User: The target is a Cu-Zn superoxide dismutase from Alphaproteobacteria.

Target sequence: MRHLTRILLGTLLVLPLPAAAQEARTTFVNGEGTETGTATLTETPSGVLIKLDLGALPPNQWLGFHIHETGSCDPHGGHESAGDHFNPEGVEHGYLSETGPHAGDMPNIRTDAEGMARVEVHNPLVTLNEGGNSIRGRALMVHAQADDYRSQPSGNAGDRLACAVIE

Starting minibinder: SAENRLKYLIYKILNRFYARINLKYRRKLRNGLSGDPAKDKKIQAEARAKAREYYKLSMKYQKKLKKEAKQ

Predicted structure:
């Protein structure tokens, strides 16, 4: 009986890794560590497009929404581990300030009667992956009060309600 | 304290000074209005670094003032 011995010369096809991911996805946690929503961030030629799908927020309110410098959420520490607003230009907070806004400053988001927010935000001051204004590895933050776009250092936006690391 | 209020004010003034220079030169470079881009990039980078430094100092003393107000 002839045994056909197949010698398979395996060519390992090494596919090039993508140069940089064009998307990041992240999950928000609240002050109790409960997952309360998601965001998708997409690199664009003109900045970063952020799509939010959030719940368990105070209903019928305008809430501050910012990028914080440090990609660390600590639910029981009020998310203080995320540090301050992302501010690579060293400018004042807010759209209404002379030297502002921070690169991490964004318009307030609105919650519905069920405490949900489904919002798209374009930030033209940041990139996702490369450069001094890149935000991968930083944090998204939802605050308890509306940003007034002028008060230093954070627009009087109040407590940090939900935090997501941009991975 | 009066010292912490004075330090906050001084660092806020210094931050605004260098932030204005940073933004002026960034805009000049972006809009193609620089007659010497290498020199203007150096000015912009130095102003940006100082703006960041004095911003952090102003934040340090603002946090101290907020802590004092809670006592």

Reply: Every structure and effect discussed here comes from a computer prediction of the interface, not from measurement.

User: What does N22Y do in the binder's first helix?

Reply: Predicted binding is far weaker. N22 hydrogen-bonds to both the side chain and backbone of target E89, and the bulky tyrosine probably cannot reproduce that fit. The variant has no reliable pose, so its contacts are unknown.

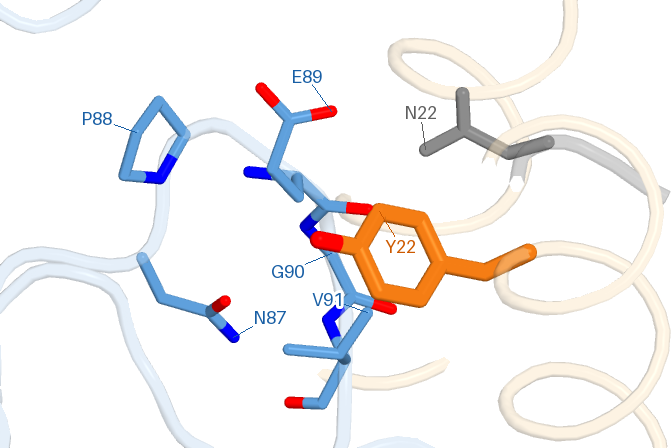
N22Y overlaid on the earlier pose near target E89, G90 and V91, with the old side chain gray, the new one orange and target residues blue. Here and below, any dashes link polar atoms that lie close in one sampled model; the text goes by what most predictions agree on, which may be fewer bonds.

User: And R26P, a turn further along?

Reply: Predicted affinity decreases sharply. Binder R26 lies against target E89 and forms a salt bridge with it. Proline removes the charge and tends to disrupt helices. Either could matter, and no dependable pose emerges to tell them apart.

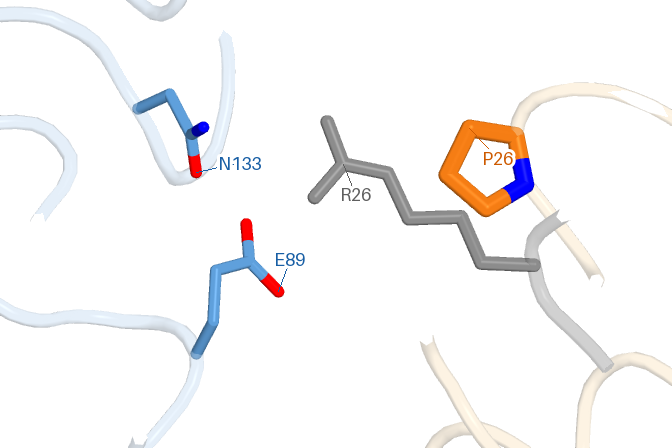
R26P with target E89 and N133.

User: What about R52E in the second helix?

Reply: It underperforms in silico. Binder R52 rests on target P88 and hydrogen-bonds to its backbone, whereas glutamate only grazes that loop. It cannot donate the bond, and its charge probably suits this acidic surface poorly.

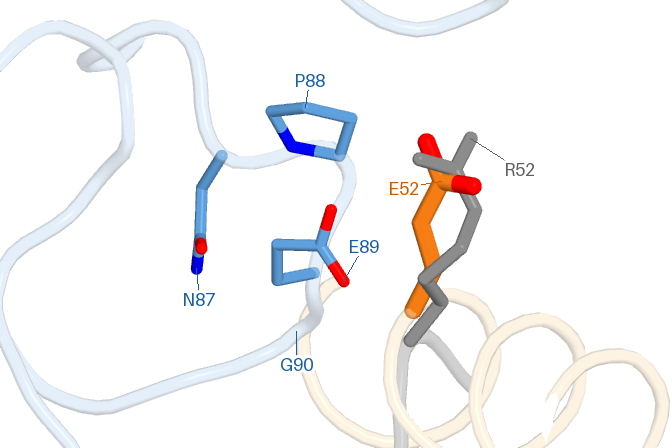
R52E with target N87, P88, E89 and G90.

User: How does K66R fare?

Reply: Predicted affinity is essentially unchanged. Both side chains merely brush target P153, so exchanging positive residues at this edge seems to matter little. K66 stays.

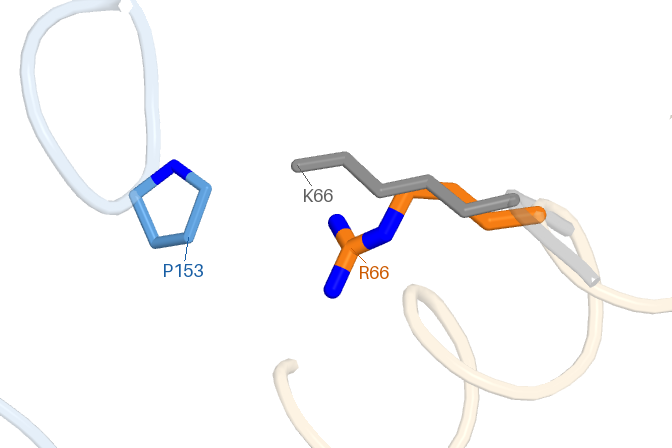
K66R with target P153.

User: And Q62W, nearby?

Reply: Predicted binding is stronger, making this the best design so far. Binder Q62 touches target P153 and hydrogen-bonds to the backbone of Q152. Tryptophan gives up that bond but keeps the P153 contact. Aromatic rings pack well on proline, which may outweigh both the missing bond and the packing lost at binder L23 and M59.

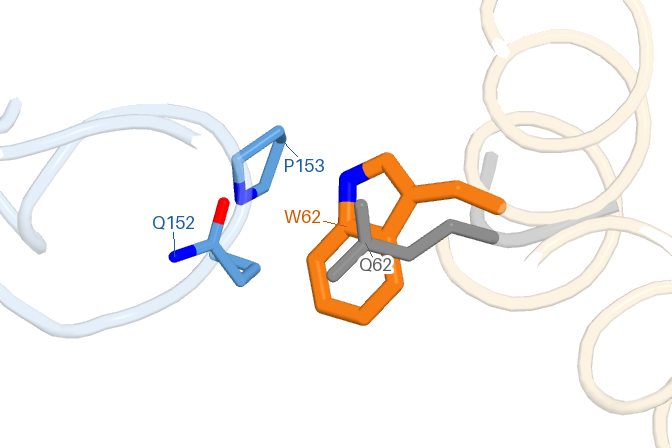
Q62W with target Q152 and P153.

User: With W62 in place, what does N15Q+N22H+Q44Y+R48I do?

Reply: It underperforms badly in silico, with no trustworthy pose. Before the changes, binder N15 bonds to the backbone of target G90, N22 bonds to E89, and Q44 skims E89. R48 forms a salt bridge with E89 and bonds to the P88 backbone, neither of which isoleucine's side chain can do. Disturbing several partners of one loop is a plausible cause, but no single change can be blamed.

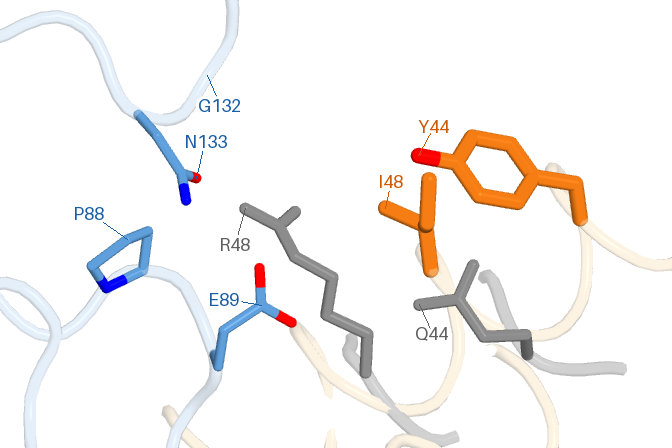
R48I and Q44Y overlaid on the earlier pose, with target P88, E89, G132 and N133.

User: What happens with R26Y?

Reply: Predicted affinity decreases. The salt bridge from binder R26 to target E89 disappears, and tyrosine finds no lasting contact. Together with the proline result, this suggests that positive charge is useful here.

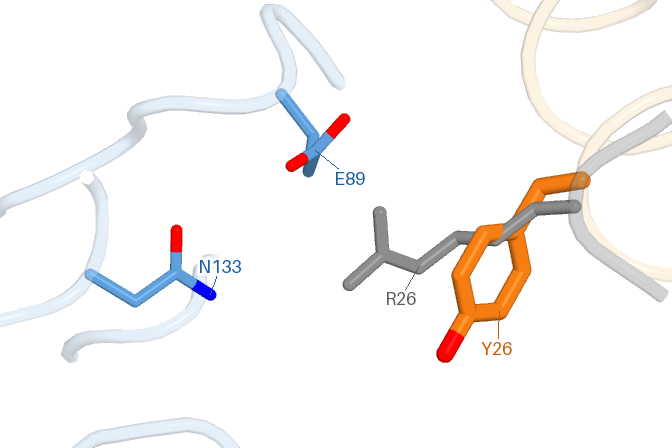
R26Y with target E89 and N133.

User: And I13T+N22Q+K28L+W62Q?

Reply: The combination gives much weaker predicted binding. Binder positions 13 and 28 make no stable target contact before or after. Q22, just one carbon longer than asparagine, loses the hydrogen bonds to target E89, while Q62 only brushes Q152 and P153. These two losses are the likeliest causes, though their shares are unknown.

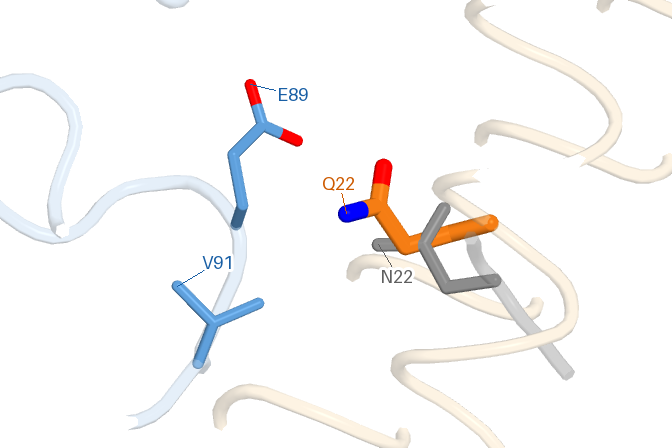
N22Q with target E89 and V91.

User: What does L23M do in the first helix?

Reply: It outperforms the best design so far in silico and takes its place. In the W62 design, binder L23 hardly reaches target E98, whereas methionine settles against V91. Its longer, flexible chain probably gets to this hydrophobic spot more easily.

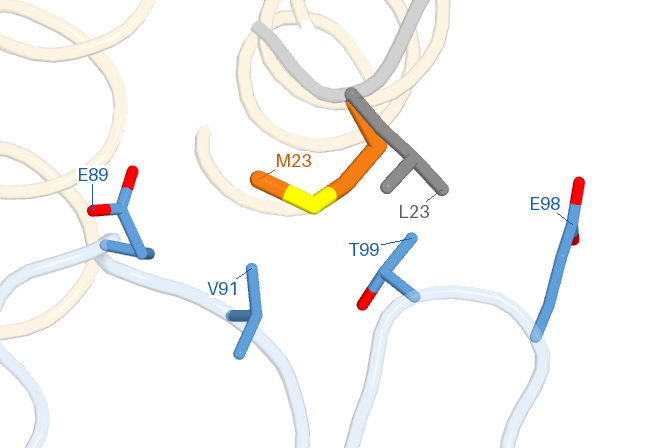
L23M with target E89, V91, E98 and T99.

User: From there, what about N22F+M23L+A51S+R52K?

Reply: Predicted affinity falls steeply. Binder F22 lies against target E89 without asparagine's hydrogen bonds, and L23 touches T99 instead of V91. K52 still contacts P88 but loses the backbone bond. S51 trades packing on G90 for bonds to the E89 and G90 backbone, which does not rescue the set. The individual effects cannot be separated.

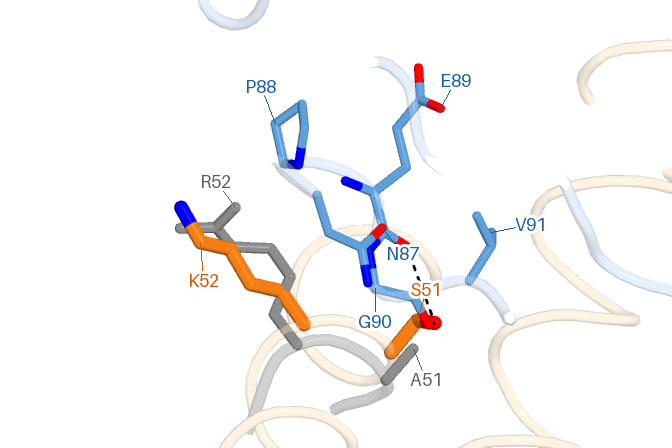
R52K and A51S with target N87, P88, E89, G90 and V91.

User: How does K12R compare?

Reply: Predicted binding stays about level. Binder K12 rests against target Q152, while arginine forms a salt bridge with E92 instead. The exchange appears roughly even, and K12 is retained.

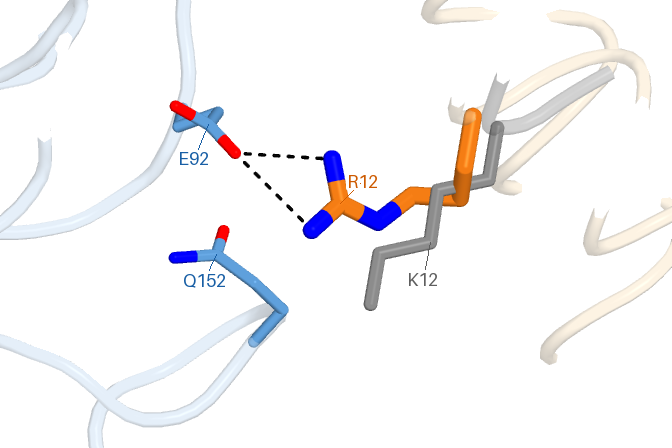
K12R with target E92 and Q152.

User: And N15Q on its own?

Reply: It performs about the same in silico and is not kept. Glutamine preserves the bond to the backbone of target G90 and adds one to that of V91. Other contacts shift, with binder Y55 bonding to the backbone of target H85 instead of to H102. An added hydrogen bond need not bring a net gain.

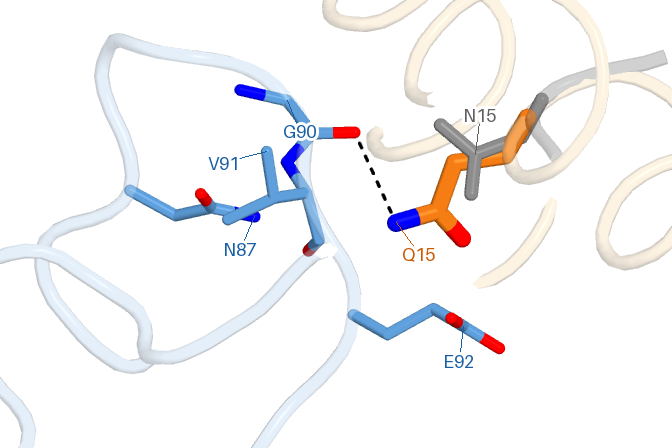
N15Q with target N87, G90, V91 and E92.

User: What does R48G do in the second helix?

Reply: Predicted binding is much weaker. Glycine loses arginine's packing and salt bridge with target E89, along with its bond to the P88 backbone. Binder N22 also loses its bonds to E89, suggesting that R48 helps hold this loop in position against the binder. Glycine may loosen the helix too.

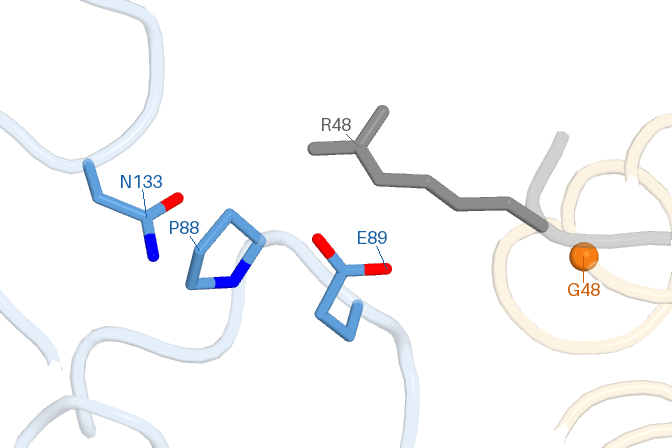
R48G with target P88, E89 and N133.

User: What about W62L?

Reply: Predicted affinity decreases. Leucine contacts target Q152 rather than P153, and binder A19, R20 and Y55 each lose some packing. Since tryptophan also beats glutamine, its broad ring seems to offer more than hydrophobicity alone.

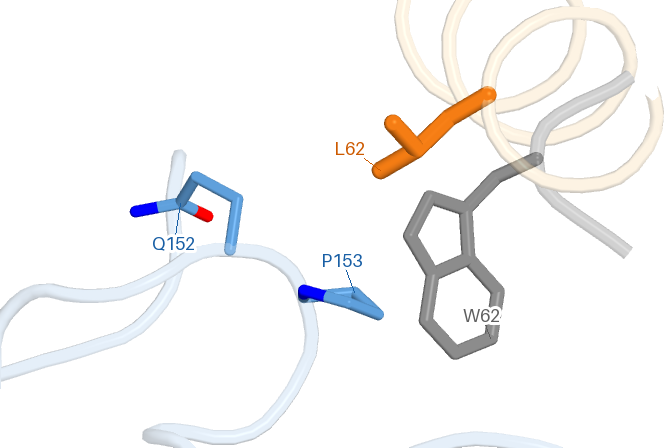
W62L with target Q152 and P153.

User: And N22L?

Reply: This step underperforms in silico. Leucine is close to asparagine in size and lies against target E89, but its side chain cannot hydrogen-bond. Binder R48 also loses its bond to the P88 backbone, and A51 comes away from G90. Position 22 apparently needs polar groups as well as a compact shape.

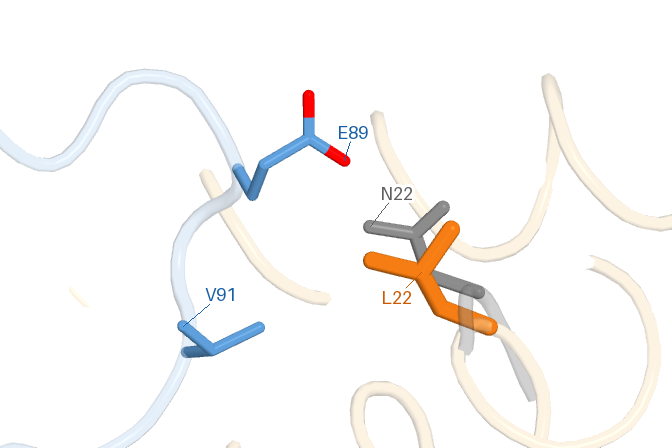
N22L with target E89 and V91.

User: What does I13T+N15Q+R26K+R52Y do?

Reply: Predicted affinity increases, and all four changes are carried forward. Binder T13, like I13, has no persistent target contact. Q15 again bonds to the backbone of target G90 and V91. K26 forms a salt bridge with E89, where R26 only packs in the preceding best design. Y52 gives up the P88 backbone bond, but lies against N87 and P88 and hydrogen-bonds to E69.

Elsewhere, binder K56 gains a salt bridge with target E69 and M59 packs against D84, while Y55 loses its bond to H102. The new links to E69 may help, but no change can take the credit alone, and N15Q by itself is neutral.

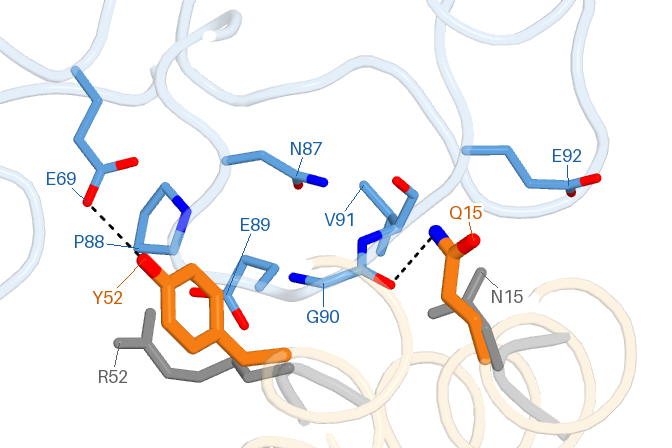
R52Y and N15Q with target E69, N87, P88, E89, G90, V91 and E92.

User: Which design is best overall?

Reply: This last one, which carries I13T+N15Q+L23M+R26K+R52Y+Q62W. It far outperforms the starting design in silico, and its interface is predicted with confidence.

Final sequence: SAENRLKYLIYKTLQRFYARINMKYKRKLRNGLSGDPAKDKKIQAEARAKAYEYYKLSMKYWKKLKKEAKQ

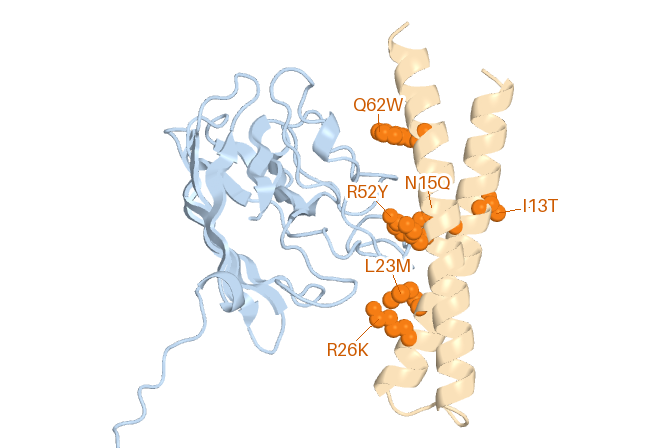
The whole final complex, with the target pale blue, the binder pale orange and side chains that differ from the start as orange spheres.

User: What does this target want from a binder?

Reply: The predictions favor a polar grip on the target loop from N87 to V91, centered on E89. That means asparagine at binder position 22, arginine at 48 and a positive side chain at 26. Position 15 bonds to the loop's backbone with either asparagine or glutamine.

Around that grip, they favor methionine at binder position 23 against target V91 and tryptophan at 62 against P153. Tyrosine at 52 fits over N87 and P88, though its support comes only from a combined step. Binder R16 and R20 pair with the target's acidic E92 and E98 region, K56 with E69 and K63 with D84, but none is varied here. Positions 12 and 66 accept lysine or arginine.

The predictions argue against bulky or nonpolar residues at binder position 22, proline or tyrosine at 26, glycine at 48, negative charge at 52, and smaller side chains in place of W62.